User: How can an antibody grip a helical surface where acidic and basic side chains crowd around only a few hydrophobic ones? My target is an archaeal molybdopterin synthase catalytic subunit, and the binder is an Fv, numbered sequentially along each chain.

Target: MIRVSNEDFNIDVETKALLKNHPEIGGLVNFVGVVRNVGYNKGVEKEAEFIEFECYEQMASKKLEELKNRAIEKFNIIDATLIHRIGTLKVGDNIVLIVVGAKHRKEAFLACEYLIDSLKEEVPIWKKEFSKDGSYWVEQH

Starting design: VH: QVQLVQSGAEVKKPGASVKVSCKAFGYNFTKYDIHWVRQAPGQGLEWVGWIYPKAGITNYAQKFQGRVTMTRDTSISTAYMELSRLRSDDTAVYYCAREELIVIYLGIWGQGTMVTVSS VL: DIQMTQSPSSVSASVGDRVTIACRASESISDFLNWYQQRPGKAPQLLIYAASNLHSGVPSRFSGSGSGTDFTLTINSLQPEDFATYYCQQGKRLSITFGGGTKLEIK

The two are predicted to dock like this:
């Protein structure tokens, strides 16, 4: 399942949904990206207050679906769920969830790492990090 | 500068094996698949297989299943293709190439390694 | 395996001509179709990726179009350096496949 949304996600709900559809899963890995309290402005570390994510939703969803299908083929996993939030997020908020279901743990770990690394490099989602002093910066996620 | 540099030409007899190397420069070798593609004299391009260097996971074209082995040594950023039980129709230039993105295209190619199989 | 059929297998043309090369996939590959140029004695070079996107440094006289099963490469106003062999390649599956090639020769 692929979702790009301003809505938060529930890790237990998404994990159980994947398992319910695939009784052959013997290994499950999830990764959760979370907003940190630290960001960088021109190479200087600053205390972050919130982050705004934006994207072209149709293109981001298409790229996430392609990425998921690639990981299934590459690692022989059973299925994966990829959810990325957009909009304004505060320190401690969930950003991204990846859930990978596979027969065994090795391919689940490999695919999960591949998915988060590839998502950050290839899916067009941009972030603005806002510091407590009111400054902000933009980078491609 | 990103590049792939292959080992030199080889002459082999039928029934022998050949191992071609492909050394990567200028990028994180472990993150990108290496594909092997061959071209017989005067013929088109034929995919042999790929290796994912981080995990050593491979996938081979059905035609080569059981005769080809792809490996890597991440400490020297080098991929290898070994083809066994050589026949005269294995005579070709063998290329390594790096896969670039989610769309599977080969943006960086090695210079090619001529393998000649003759009695 | 996804079969890729190129046509024509060869074409003769003059400098300044427009040339179109066709590529057909045996099943839908969406826009996961790439084009390569190969000059004699050289490795192939990427020309177009994802049906219509020019690779960095490729002249604008090259264009690609199509989706699904039918794709074309168009060269507007041939230059002497364009006489080469052209290959399409499906990138929908990790087990990639190439078309048979189209040799573009000077008339």
């Amino acid at each position: 399942m692929i979702r790009v949304s301003n809505e938060d996600f529930n890790i237990d709900v998404e994990t159980k949904a994947l398992l319910k559809n695939h009784p052959e899963i013997g290994g499950l890995v999830n990764f959760v990206g979370v907003v940190r309290n630290v960001g960088y402005n021109k190479g200087v570390e600053k205390e972050a207050e919130f982050i705004e994510f934006e994207c072209y939703e149709q293109m981001a969803s298409k790229k996430l679906e392609e990425l998921k299908n690639r990981a299934i083929e590459k690692f022989n996993i059973i299925d994966a769920t990829l959810i990325h939030r957009i909009g304004t997020l505060k320190v401690g908020d969930n950003i991204v969830l990846i859930v990978v279901g596979a027969k065994h743990r090795k391919e689940a770990f490999l695919a999960c790492e591949y998915l988060i690394d590839s998502l950050k490099e290839e899916v067009p989602i941009w972030k603005k990090e806002f510091s407590k002093d009111g400054s902000y910066w933009v980078e491609q996620h | 500068q990103v590049q792939l540099v292959q080992s030199g030409a080889e002459v082999k007899k039928p029934g022998a094996s050949v191992k071609v190397s492909c050394k990567a420069f200028g990028y994180n070798f472990t993150k990108y698949d290496i594909h092997w593609v061959r071209q017989a004299p005067g013929q088109g391009l034929e995919w042999v297989g790929w290796i994912y260097p981080k995990a050593g996971i491979t996938n081979y074209a059905q035609k080569f299943q059981g005769r080809v082995t792809m490996t890597r040594d991440t400490s020297i950023s080098t991929a290898y293709m070994e083809l066994s039980r050589l026949r005269s129709d294995d005579t070709a230039v063998y290329y390594c190439a790096r896969e670039e993105l989610i769309v599977i295209y080969l943006g960086i190619w090695g210079q090619g390694t001529m393998v000649t199989v003759s009695s | 395996d996804i079969q890729m059929t190129q046509s024509p297998s060869s074409v003769s043309a003059s400098v300044g001509d427009r040339v179109t090369i066709a590529c057909r996939a045996s099943e839908s590959i969406s826009d996961f179709l790439n084009w390569y140029q190969q000059r004699p004695g050289k490795a192939p070079q990427l020309l177009i990726y994802a049906a219509s996107n020019l690779h960095s440094g490729v002249p604008s006289r090259f264009s690609g179009s199509g989706s699904g099963t039918d794709f074309t490469l168009t060269i507007n106003s041939l230059q002497p350096e364009d006489f080469a062999t052209y290959y399409c390649q499906q990138g929908k599956r990790l087990s990639i496949t190439f078309g048979g090639g189209t040799k573009l020769e000077i008339k």

Reply: It has to pair charges while covering the nonpolar surface available, including the carbon stems of long charged side chains. All structures and binding effects here are predicted, and none is measured.

At the start, heavy Lys31, Asp33 and Lys54 form salt bridges with target Glu121, Lys74 and Glu113, respectively. Heavy CDR2 covers target Phe75 and Leu110, while both CDR3 loops meet target Arg70. Each design builds on the best so far, called the parent.

User: What does heavy I104L with light F32Y do?

Reply: It is predicted to stabilize the complex, and this design becomes the parent. Heavy Leu104 rests against target Arg70, as isoleucine does. Light Tyr32 keeps a ring against target Glu66 and adds a hydrogen bond to it. Either the hydroxyl or leucine's different branching could help, but their effects cannot be separated.

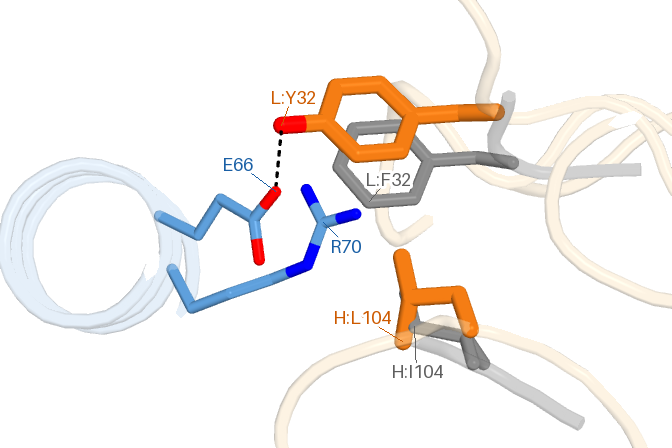
Light F32Y and heavy I104L beside target Glu66 and Arg70, with old side chains in gray, new ones in orange and target residues in blue. The close-ups each come from a single predicted structure, whose polar contacts are dashed; the text counts only contacts that most of the models share.

User: What about heavy L101G with light Y32H?

Reply: The prediction is a more stable complex, so both changes carry forward. Heavy Leu101 lies against target Glu122, which glycine only grazes. Light His32 retains the packing and hydrogen bond with target Glu66, while light Asp31 comes close to that like charge. These contacts do not explain the gain. Possibly glycine lets the loop settle more easily, or spares an acid a greasy neighbor.

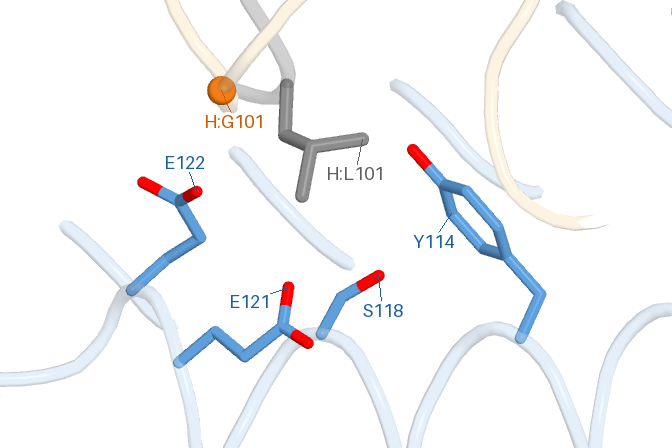
Heavy L101G with target Tyr114, Ser118, Glu121 and Glu122.

User: How does heavy Y52D/A55M fare?

Reply: This pair is predicted to destabilize the complex, and the parent stays. Heavy Tyr52 covers target Lys74 and Phe75; aspartate gains a salt bridge to the lysine but loses the phenylalanine. Heavy Met55 reaches target Phe75 as well as Leu110, which alanine already touches. The new contacts may be a poor substitute for an aromatic ring, or methionine may be too bulky here.

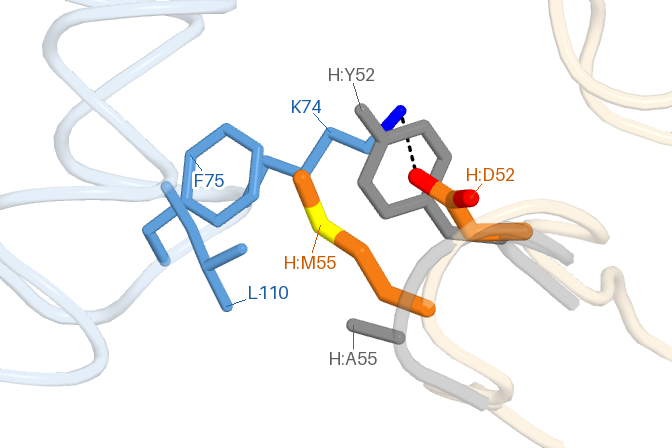
Heavy Y52D/A55M near target Lys74, Phe75 and Leu110.

User: And heavy T30I with light H32F?

Reply: Predicted stability is about the same, so the parent is kept. Neither residue at heavy position 30 makes a lasting target contact. Light Phe32 still lies against target Glu66 but lacks histidine's hydrogen bond. That suggests the bond adds little, perhaps because water serves the glutamate equally well.

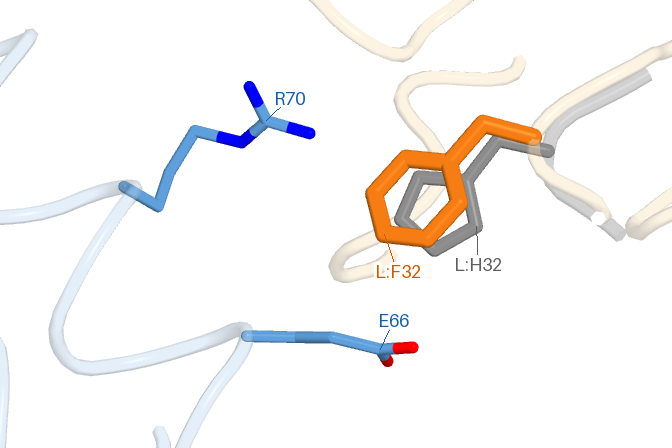
Light H32F beside target Glu66 and Arg70.

User: What happens with heavy Y52W/A55L?

Reply: It is predicted to destabilize the complex greatly, and is set aside. In the parent, heavy Tyr52 fits against target Lys74 and Phe75, and heavy Ala55 against target Leu110. The variant has no reliable binding arrangement, so its contacts cannot be described. Enlarging both side chains might overcrowd this patch.

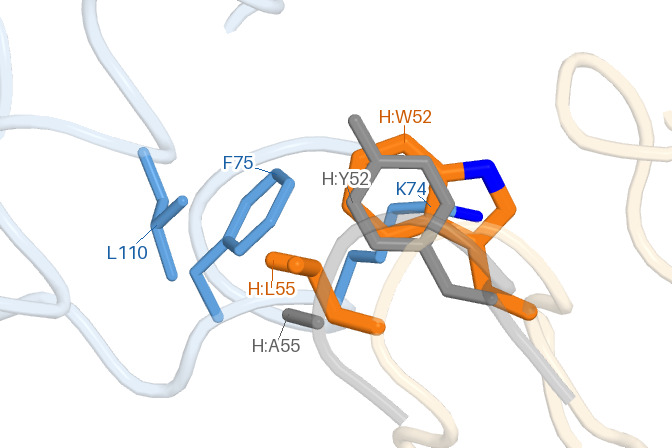
Heavy Y52W/A55L with target Lys74, Phe75 and Leu110.

User: What does light L94N/S95H give?

Reply: A complex predicted to be less stable than the parent's, so neither change is kept. Light Leu94 spans target Arg70, Glu73 and Lys74. Asparagine keeps the backbone hydrogen bond to target Glu73 and adds bonds to that residue's backbone and to target Arg70, but packs only against the glutamate. Light His95 loses serine's glancing contact with target Glu73. Broad nonpolar coverage may be worth more here than extra hydrogen bonds.

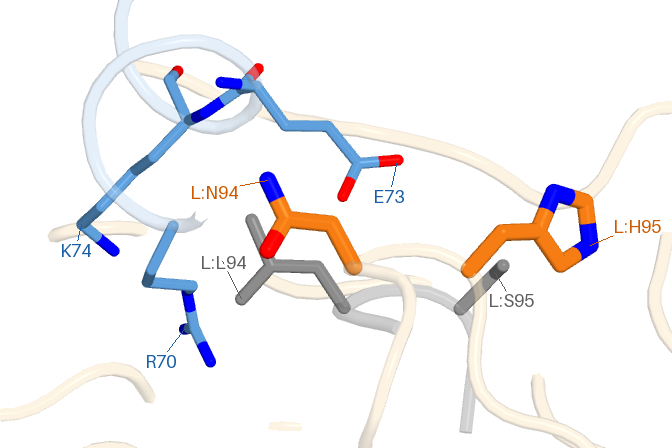
Light L94N/S95H beside target Arg70, Glu73 and Lys74.

User: How about heavy K54Y with light L94E?

Reply: These changes are expected to destabilize the complex, and the parent remains. Heavy Tyr54 trades lysine's salt bridge with target Glu113 for a hydrogen bond, and lies against that residue and target Leu110. Light Glu94 forms a salt bridge with target Arg70, but loses leucine's contact with target Lys74 and puts negative charge near target Glu73. Repulsion from one neighbor may offset attraction to the other.

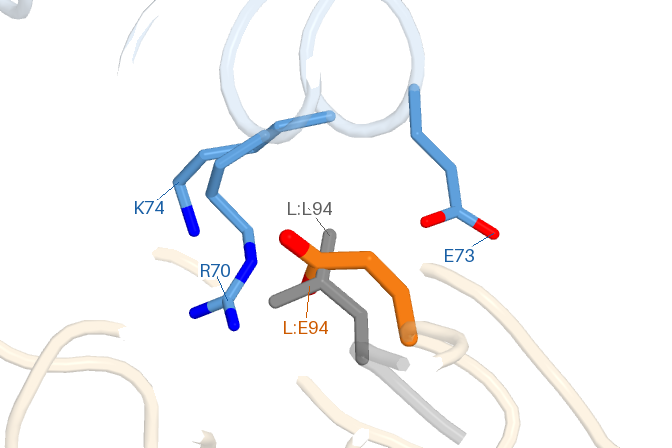
Light L94E near target Arg70, Glu73 and Lys74.

User: And heavy K54Y/L104E?

Reply: The modelled stability is essentially unchanged, and the parent stays. Heavy Tyr54 makes the same trade at target Glu113 and Leu110. Heavy Glu104 replaces leucine's packing against target Arg70 with a salt bridge. Heavy Asp33 also pairs with that arginine, and heavy Trp50 meets target Lys74. Since K54Y is tolerated here, light L94E looks the likelier cause of the previous loss, though gains and losses could be cancelling in this design.

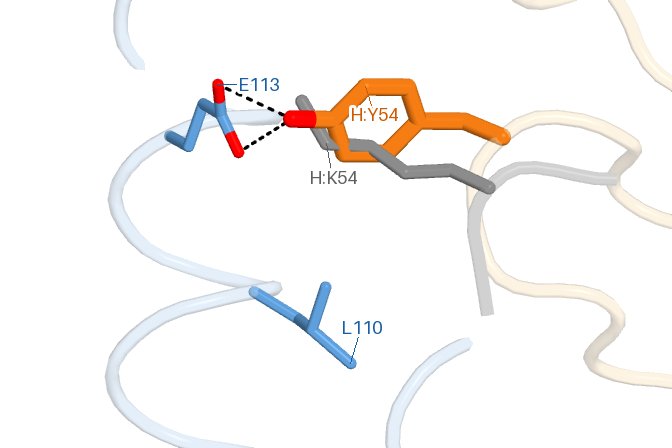
Heavy K54Y beside target Leu110 and Glu113.

User: What is the effect of heavy D33A with light G91W?

Reply: Destabilization is predicted, so both are dropped. Heavy Ala33 hardly reaches target Lys74, giving up aspartate's salt bridge. Heavy Glu99 pairs with that lysine instead, and heavy Trp50 leans against it. Light Trp91 keeps glycine's backbone hydrogen bond to target Arg70, with no new contact for its bulk. The replacement bridge may be poorer, or the indole hard to accommodate.

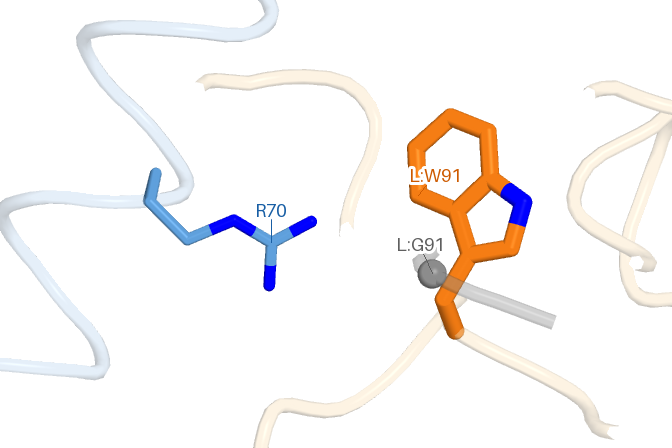
Light G91W with target Arg70.

User: How does heavy L104D with light D31N compare?

Reply: It is predicted to destabilize the complex and does not replace the parent. Heavy Asp104 touches target Arg70, as leucine does, and adds a salt bridge. Light Asn31 removes the like charge near target Glu66 and makes no lasting contact. Both look electrostatically helpful, so the contacts leave this loss unexplained.

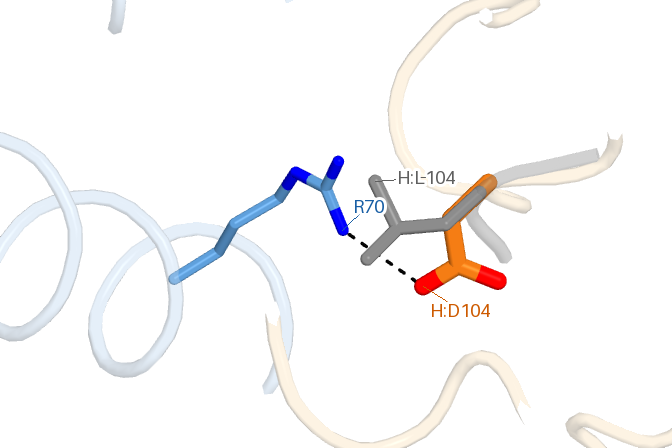
Heavy L104D beside target Arg70.

User: How does heavy Y52Q with light L94Y fare?

Reply: It is predicted to destabilize the complex severely, and is not kept. Heavy Tyr52 and light Leu94 both lie against target Lys74 and between them also cover target Arg70, Glu73 and Phe75. With both replaced, no dependable binding arrangement emerges. Disturbing both contacts with the lysine may be too much, but neither change can be singled out.

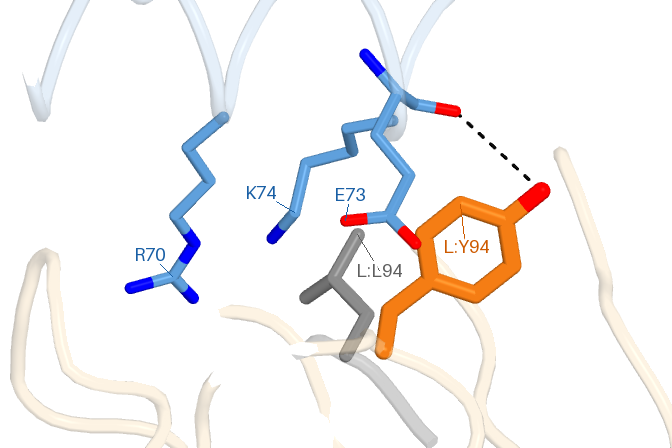
Light L94Y with target Arg70, Glu73 and Lys74.

User: What about heavy E99A with light H32F?

Reply: Together they are predicted to stabilize the complex, making this the new parent. Neither glutamate nor alanine at heavy position 99 holds a steady target contact. Light Phe32 gives up the hydrogen bond to target Glu66 but keeps the packing. Because H32F makes little difference alongside heavy T30I, E99A is the likelier contributor, though it is never tested alone. Any benefit would be indirect, perhaps from removing a poorly paired charge at the base of heavy CDR3.

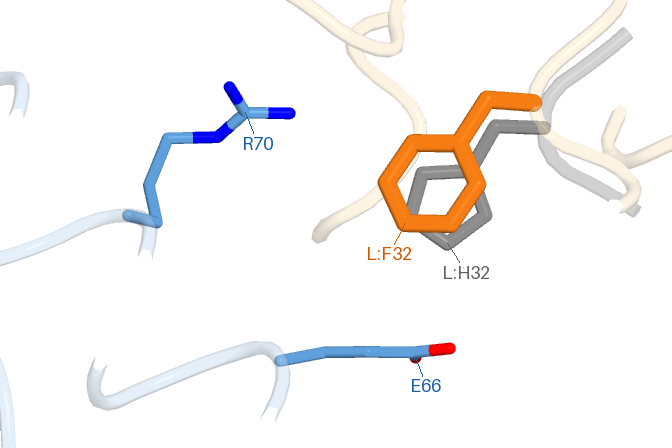
Light H32F near target Glu66 and Arg70.

User: What does heavy G101R with light L94V do?

Reply: The complex is predicted to lose stability, so the parent stands. Where glycine only grazes target Glu122, heavy Arg101 lies against target Ser118 and Glu122 and bridges to target Glu121. Heavy Trp50, Tyr52 and Lys54 gain contacts with target Lys74, Tyr114 and Asp117, respectively. Light Val94 holds target Glu73 but loses leucine's reach to target Arg70 and Lys74. That loss, or the cost of replacing a flexible glycine, may outweigh the additions.

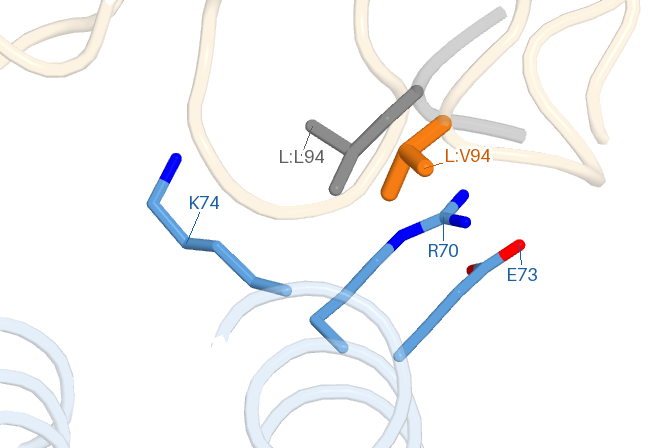
Light L94V beside target Arg70, Glu73 and Lys74.

User: And heavy V103Y with light R93S?

Reply: This design is predicted to destabilize the complex and is not adopted. Heavy Tyr103 brushes target Lys63, where valine has no lasting contact. Light Ser93 replaces arginine's faint contacts with target Arg70 and Glu73 with a hydrogen bond to the glutamate. Light Lys92 gains a salt bridge to target Glu66, and light Asp31 no longer sits near that acid. Nothing in these contacts accounts for the loss.

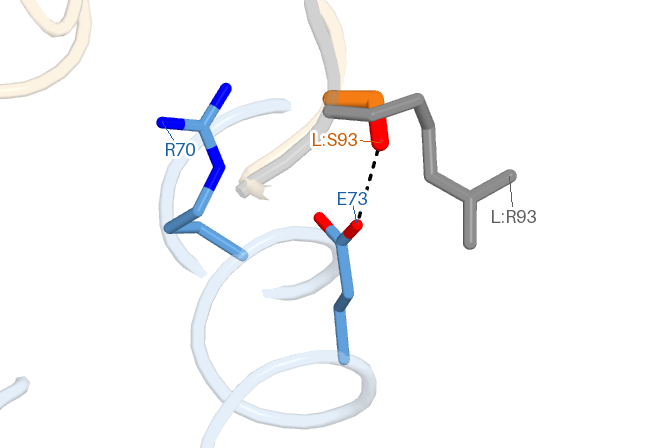
Light R93S with target Arg70 and Glu73.

User: Which design is best overall?

Reply: The one carrying heavy E99A/L101G/I104L, with light position 32 back at phenylalanine. It is predicted to form a far more stable complex than the start, with a confidently modelled interface.

Final design: VH: QVQLVQSGAEVKKPGASVKVSCKAFGYNFTKYDIHWVRQAPGQGLEWVGWIYPKAGITNYAQKFQGRVTMTRDTSISTAYMELSRLRSDDTAVYYCARAEGIVLYLGIWGQGTMVTVSS VL: DIQMTQSPSSVSASVGDRVTIACRASESISDFLNWYQQRPGKAPQLLIYAASNLHSGVPSRFSGSGSGTDFTLTINSLQPEDFATYYCQQGKRLSITFGGGTKLEIK

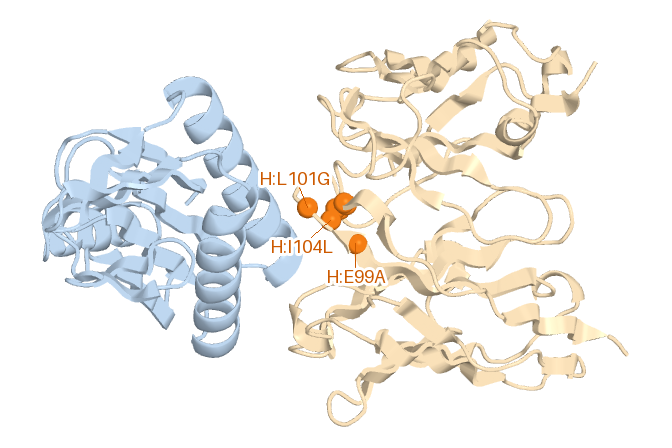
The whole final complex, with the target in pale blue, the binder in pale orange and side chains that differ from the start as orange spheres.

User: What does this target want from a binder?

Reply: The predictions favor nonpolar coverage of target Arg70, Glu73, Lys74 and Phe75, supplied by light Leu94 and heavy Tyr52, Ile57 and Leu104. Backbone hydrogen bonds from heavy Ile102 and light Gly91 and Lys92 also hold target Arg70. Around these, the best design keeps heavy Lys31, Asp33 and Lys54 opposite complementary charges, and a ring at light position 32 against target Glu66. It has small residues at heavy positions 55, 99 and 101.

Designs that replace heavy Tyr52, heavy Asp33 or light Leu94, or enlarge heavy Ala55, are all predicted to fare worse, although each carries a second change. On this charged surface, the predictions favor preserving well-fitted packing over trading it for another salt bridge or hydrogen bond.